# Design review: a helical minibinder against Golgi-associated plant pathogenesis-related protein 1

The starting design is a 72-residue minibinder that lays its first two helices against the target, Golgi-associated plant pathogenesis-related protein 1.

Target sequence: MGKSASKQFAEEVLRCHNDYRKKHQAPPLKLSSKLRTEATRYAESLASTRILKHSVESSRGSCGENLAWASYDQSGKDVADRWYDEVKHYNFDRPGFSSSTGHFTAMVWKSSKKLGVGKATASDGSSFVVASERTALARDTLA

Starting design: NYREELDKKYETYSKKFRALIAKYAKDPRKAADLFNSLSGKYPMSENPEEMRKNLKEFIEIFKKVKKELLSQ

Co-folded model of the target and the binder:
């Protein structure tokens, strides 16, 4: 029973991503178990420090990455809606501020094909979620 | 290292921001929305100048939120 909760969470996040991507004519993503393992490890790292910070890889433009924190357990829909809404709030302040940044851009990036989702709980009950949006081959070429 | 200096400063303010939200915000969902909308954007760039700009903006918003919460 507990083992399927992680998969159900990832599937919910995937569905929300693909619903939003359809609105922007972006092809649907597919889950990757490798990316899920990596996203879960990063979520555990964030939970250990309780600092919400993007990974080095996402900061260098190697992949899309969305992060979420809450003092409570978060549903896949809650995090996906928050990421989508955050980008809209940011864009409403100043259209054309930067099309290359933002969690919205990561969600709907047309060339992305794979999604990995992980969640970890910190000792104080707070939760950290990591979603990684990747092209099929971008990570395989790094040494 | 320039990147490490910026990361340490972000971490310091991120901890302060989380503590401020937890202490003064009574709605956990609104607190999460606020924290994520402001904290989840760093560094979001390979360019150190953009990283510094994003960090400065985060700190300015932190100071504004702190002032508003303390005035209640």

Binder helix 1 follows the target loop from Arg50 to Lys53, meeting it with its own Tyr10, Glu11, Lys15 and Arg18. Helix 2 lies against the target strand that carries Trp69, reaching target Tyr72 at one end and target His54 at the other. Along the way, binder Asp33 forms a salt bridge with target Arg82.

All structures and outcomes here come from computational prediction, and none is measured. Each trial is compared with the parent, the best design so far, and every change is in the binder.

## 1. Asn36→Asp

Binder Asn36, on helix 2, hydrogen-bonds to the backbone of target Trp69 and rests against target Ala68, Trp69 and Arg82. With the change to Asp, the predicted interaction is undermined, and the parent stays. The variant cannot be placed reliably on the target. Asp has nearly the shape of Asn but lacks its amide donor, so the likely cost is a lost backbone hydrogen bond and a charge left in its place.

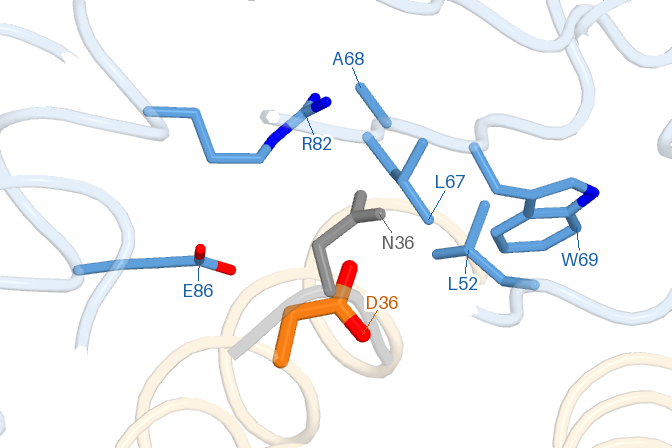
Asn36→Asp laid onto the parent's pose, with the old side chain gray, the new one orange and target residues, including Ala68, Trp69 and Arg82, blue. These views use one predicted model apiece and draw its polar contacts as dashes; the text follows the consensus of the predictions, so the two can differ.

## 2. Glu46→Asp

Binder Glu46, in the loop after helix 2, touches target Arg60. The computed verdict on the Asp variant is that the change is inconsequential, and it is not kept. The shorter side chain has no lasting partner, and binder Asn36 loses its contact with target Ala68. Neither contact appears to contribute much.

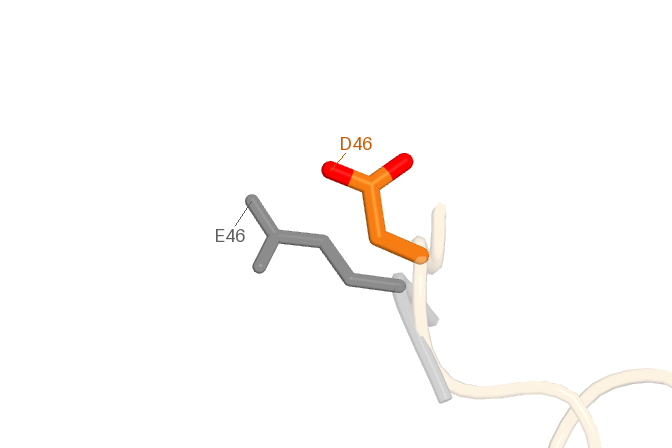
Glu46→Asp, with the parent laid onto the new pose and no target residue near enough to draw.

## 3. Arg18→Glu

Binder Arg18, on helix 1, hydrogen-bonds to the backbone of target Arg50 and lies against target Arg50 and Trp69, bringing two positive charges close together. In the prediction, the Glu variant seems to bind far less strongly than the parent, which is retained. No dependable binding pose emerges. Although charge reversal would remove the repulsion, a carboxylate cannot donate a hydrogen bond, and it is probably ill suited to a site beside a backbone carbonyl and an aromatic ring.

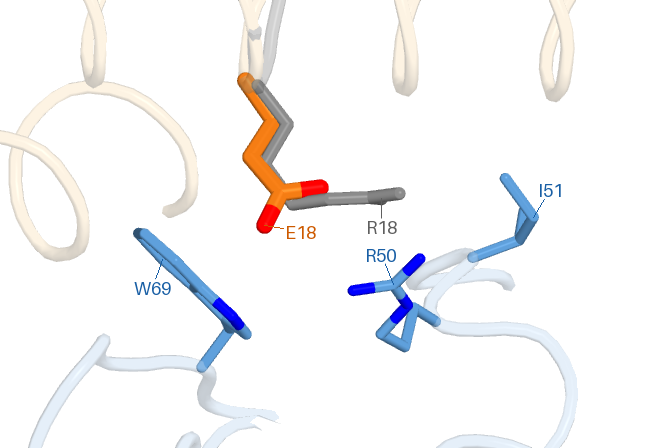
Arg18→Glu laid onto the parent's pose, beside target Arg50, Ile51 and Trp69.

## 4. Ser45→Glu

Binder Ser45, a loop residue, only grazes target Ser59. The change to Glu leaves the predicted interaction undisturbed and is not carried forward. Glu45 finds no steady partner. Elsewhere, binder Lys15 gains a contact with target Arg50, while binder Arg29 leaves target Tyr72. The added charge probably sits in solvent.

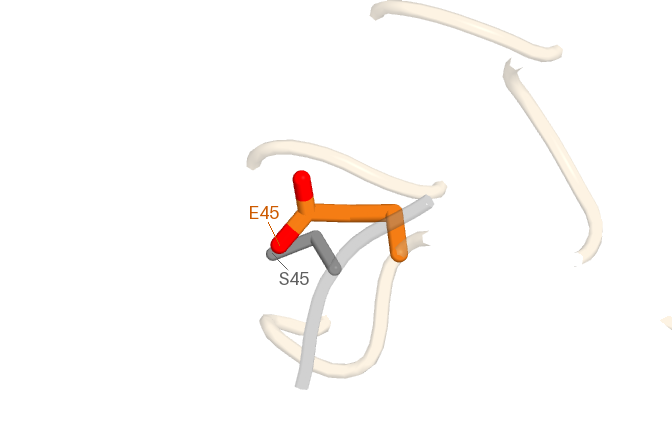
Ser45→Glu, with the parent laid onto the new pose and no target residue within drawing range.

## 5. Ala31→Trp

Binder Ala31, on helix 2, makes no consistent contact with the target. The Trp variant is scored, and the predicted effect is detrimental, so Ala stays. The variant's placement is uncertain, leaving no contacts to explain the result. One possibility is that the bulky indole disturbs how the binder's own helices fit together.

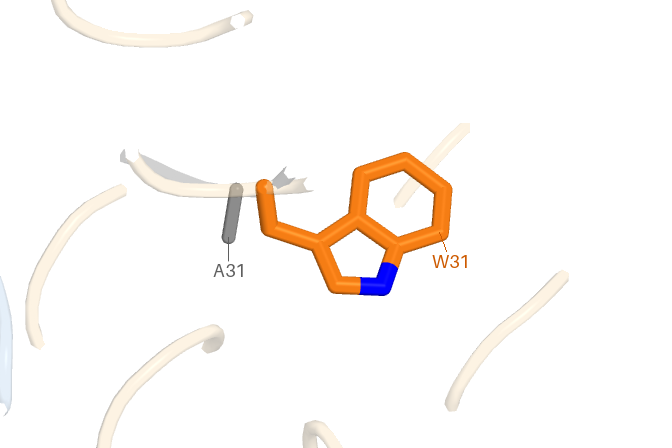
Ala31→Trp, with no target residue close enough to show.

## 6. Arg18→Gln

Binder Arg18 still bonds to the backbone of target Arg50, near that residue's positive charge, and leans on target Trp69. It seems from the prediction that the Gln variant binds far more strongly, and it becomes the parent.

Gln18 keeps the backbone bond and the packing against target Trp69, and adds a hydrogen bond to that tryptophan. Binder Arg29 loses its contact with target Tyr72. The likely advantage is that a neutral amide both donates and accepts hydrogen bonds without electrostatic repulsion. The side chain of Arg can only donate, and that of Glu can only accept.

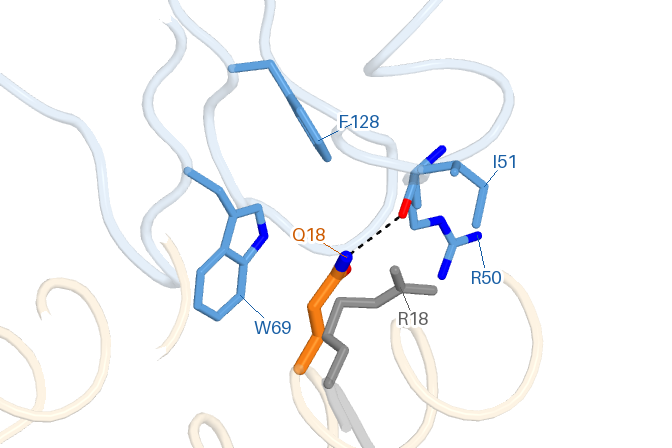
Arg18→Gln among target Arg50, Ile51, Trp69 and Phe128.

## 7. Arg29→Gly

In the new parent, binder Arg29, early in helix 2, forms a salt bridge with target Asp78. With Gly in its place, the modelled interaction is essentially unchanged, and Arg is retained. Gly29 only brushes target Tyr72 and Arg82, while binder Asn36 gains packing against target Trp69. The salt bridge seems dispensable, as ion pairs exposed to water often are.

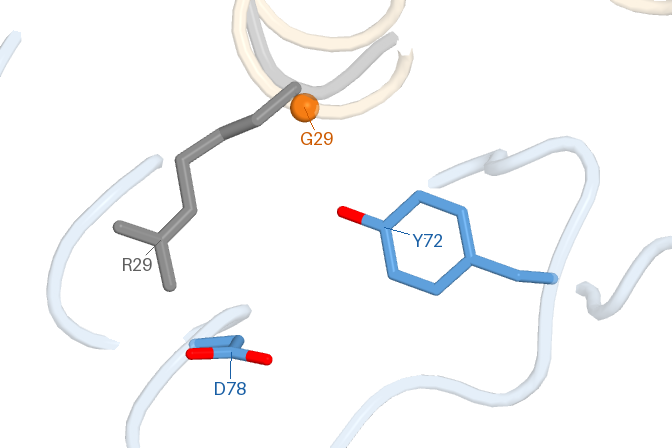
Arg29→Gly near target Tyr72 and Asp78.

## 8. Glu46→Arg

Binder Glu46 has no steady target partner in this parent. Reversing its charge with Arg is computed to be inconsequential, and the parent stands. Arg46 does not engage the target either, which suggests that charge at this loop position matters little in this pose.

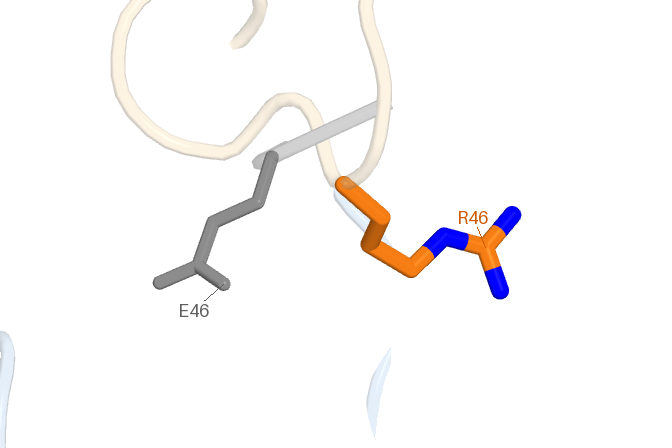
Glu46→Arg, with the parent laid onto the new pose and the target too distant to draw.

## 9. Ile21→Glu

Binder Ile21, on helix 1, sits against target Trp69. The Glu variant appears to have far weaker predicted binding than the parent and is dropped. It settles into no reliable pose. The change probably removes nonpolar cover from the indole and substitutes a charge that is costly to take out of water.

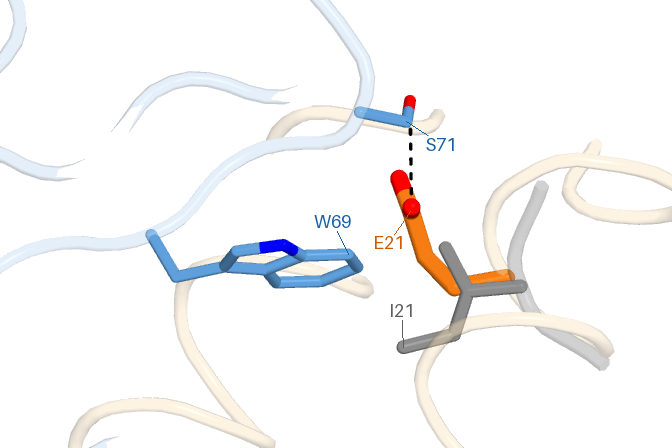
Ile21→Glu beside target Trp69 and Ser71.

## 10. Lys15→Leu

Binder Lys15, on helix 1, contacts target Ile51. Due to the change to Leu, the predicted interaction is reinforced, and this variant becomes the parent. Leu15 lies against both Ile51 and Arg50 of the target, while binder Phe35 loses its contact with target Leu52. A branched hydrocarbon plausibly suits the isoleucine and the nonpolar stem of the arginine better than Lys does, and it also removes a positive charge near a basic loop.

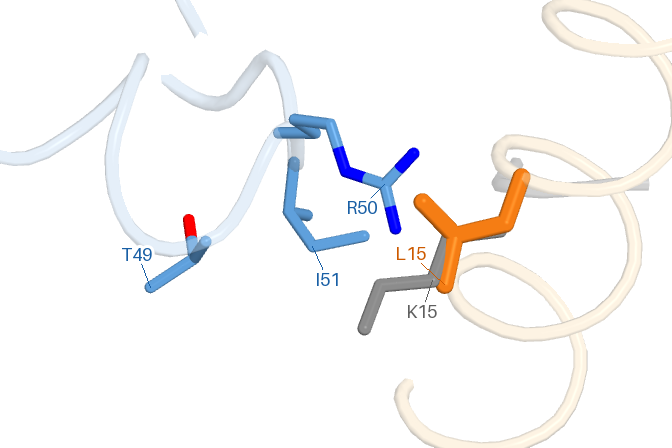
Lys15→Leu against target Thr49, Arg50 and Ile51.

## 11. Asn36→Asp

With Leu15 and Gln18 now in the binder, its Asn36 still bonds to the backbone of target Trp69 and touches target Ala68, Trp69 and Arg82. The computed verdict on Asp in this background is strongly detrimental, and Asn stays. The binder takes a different pose, in which Asp36 forms a salt bridge with target Lys53. That ion pair probably reflects the loss of the original anchor: a new contact is no sign of progress when the binder must shift to make it.

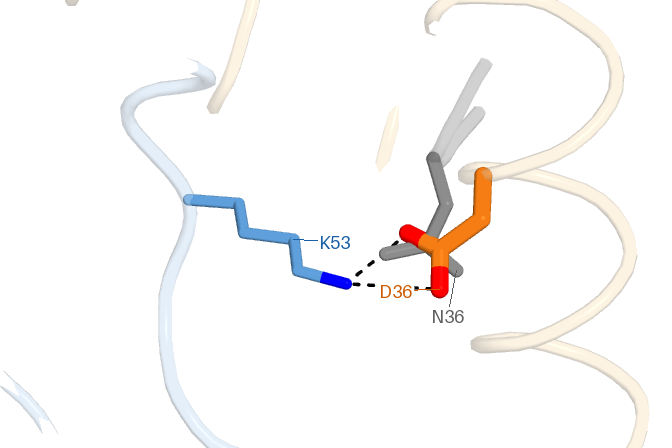
Asn36→Asp near target Lys53, with the parent laid onto the new pose.

## 12. Phe35→Met

Binder Phe35, on helix 2, rests on target Trp69. The Met variant is predicted to bind far less strongly than the parent and is set aside. Met35 still touches target Trp69, and binder Ala32 now does too, so the contacts alone do not explain the loss. A rigid aromatic ring may fit the indole, or brace the binder, in a way that a flexible thioether cannot.

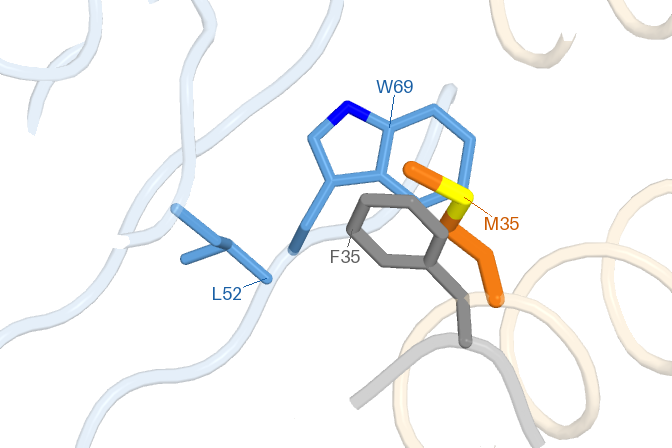
Phe35→Met beside target Leu52 and Trp69.

## 13. Tyr10→Val

Binder Tyr10, on helix 1, touches target Ile51 and hydrogen-bonds to the backbone of target Leu52. Due to the change to Val, the modelled interaction is weakened, and Tyr is kept. Val10 has no stable contact with the target, although binder Ala32 gains one with target Trp69. Val is presumably too short to reach the loop, and it has no hydroxyl to offer the backbone.

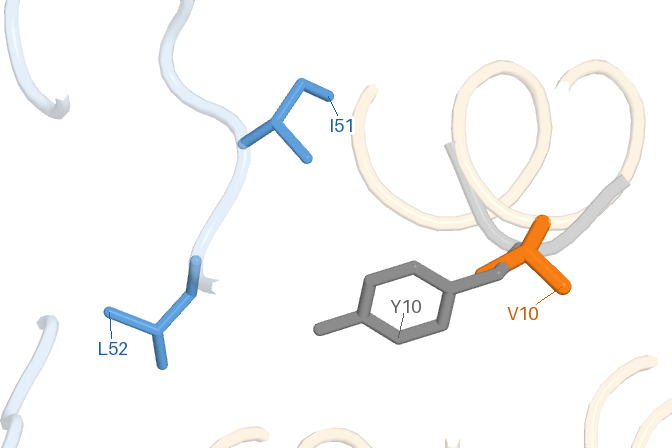
Tyr10→Val near target Ile51 and Leu52.

## 14. Pro43→Leu

Binder Pro43, near the end of helix 2, has no lasting target contact in this parent. The Leu variant scores as highly beneficial to predicted binding and becomes the parent.

Leu43 fits against target Leu52 and Lys53. Its neighbours engage as well: binder Met44 meets target Gly102 and His103, and binder Glu46 meets target Phe97, though binder Asn36 loses its packing against target Trp69. The gain may come both from Leu's longer nonpolar side chain and from releasing proline's constraint on the backbone.

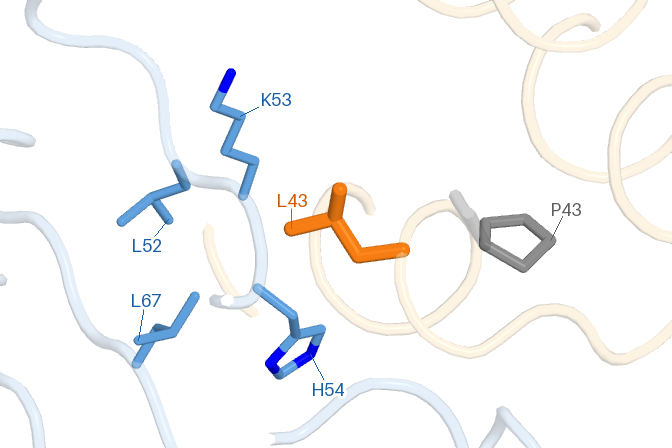
Pro43→Leu among target Leu52, Lys53, His54 and Leu67.

## 15. Leu43→Tyr

Binder Leu43 contacts target Leu52 and Lys53. As modelled, the Tyr variant seems to bind about as strongly as the parent, so Leu stays. Tyr43 keeps both contacts, reaches target His54 and Leu67, and hydrogen-bonds to target His103. Binder Tyr10 and Met44 gain contacts with target Ile51 and His54 respectively, but binder Gln18 loses its hydrogen bond to target Trp69. The gains and the loss may cancel, or Leu may already supply most of what this site rewards.

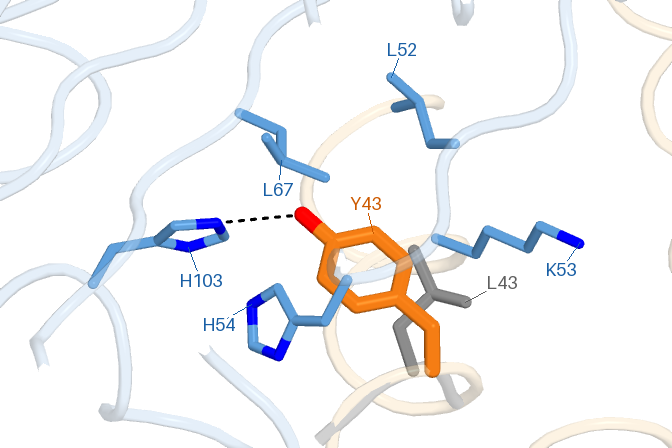
Leu43→Tyr among target Leu52, Lys53, His54, Leu67 and His103.

## 16. Gln18→Arg

Binder Gln18 hydrogen-bonds to the backbone of target Arg50 and to target Trp69, against which it also rests. With the return to Arg, the predicted interaction is undermined, and Gln is retained. Arg18 preserves the backbone bond and the packing but not the hydrogen bond to the tryptophan. This supports the inference that a neutral amide suits the site better than either charge.

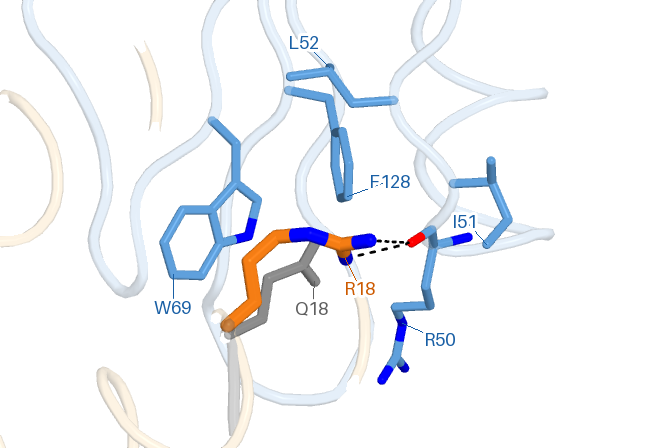
Gln18→Arg among target Arg50, Ile51, Leu52, Trp69 and Phe128.

## 17. Arg29→Lys

Binder Arg29 pairs with target Asp78 in a salt bridge. The verdict on the Lys variant is no appreciable change in predicted binding, and the parent stands. Lys29 makes only glancing contact with target Tyr72 and Asp78. As with Gly, giving up the salt bridge appears to cost little.

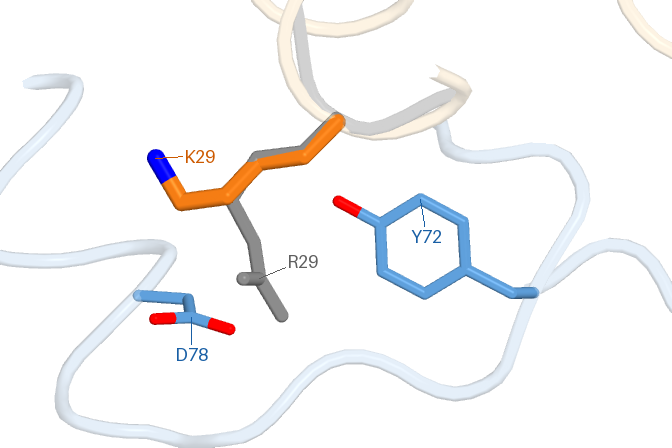
Arg29→Lys near target Tyr72 and Asp78.

## 18. Asp33→Tyr

Binder Asp33, on helix 2, forms a salt bridge with target Arg82. The Tyr variant is expected to bind about as strongly as the parent and is not adopted. Tyr33 lies against target Arg82 and Asp85 and hydrogen-bonds to target Asp85 and Lys88, while binder Asn36 loses contact with target Arg82. This looks like an even exchange of one set of surface interactions for another.

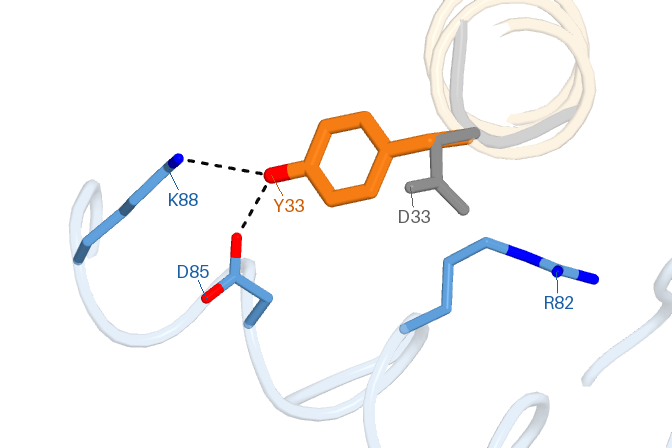
Asp33→Tyr beside target Arg82, Asp85 and Lys88.

## The best design and what the target wants

The best design is the variant from trial 14, which carries Lys15→Leu + Arg18→Gln + Pro43→Leu. Its predicted binding ranks far above that of the starting design, and its interface is modelled with confidence.

Final design: NYREELDKKYETYSLKFQALIAKYAKDPRKAADLFNSLSGKYLMSENPEEMRKNLKEFIEIFKKVKKELLSQ

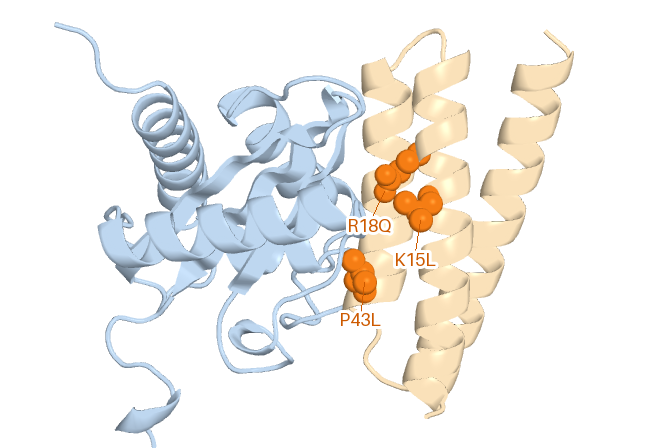
The whole final complex, with the target pale blue, the binder pale orange and the changed binder side chains Leu15, Gln18 and Leu43 as orange spheres.

The predictions favor a binder that surrounds target Trp69 and hydrogen-bonds to the nearby backbone. That calls for neutral amides at binder positions 18 and 36: Gln18 links the backbone of target Arg50 to target Trp69, and binder Asn36 holds the tryptophan's backbone. Nonpolar Ile21 and aromatic Phe35 complete the binder's cover of the ring. Along the target loop from Arg50 to Lys53, the favored binder residues are Tyr10 for its reach and hydroxyl, a nonpolar Leu15, and a large side chain at 43, where Leu and Tyr do about equally well.

Binder positions 29, 33, 45 and 46 tolerate the changes tried, and the salt bridges to target Asp78 and Arg82 appear replaceable. Positions 45 and 46, however, are tested only with proline at 43, before binder Glu46 meets target Phe97. The predictions disfavor acidic side chains at binder positions 18, 21 and 36, even with target arginines nearby. They also argue against Arg at 18, Val at 10, Lys at 15, Trp at 31, Met at 35 and Pro at 43.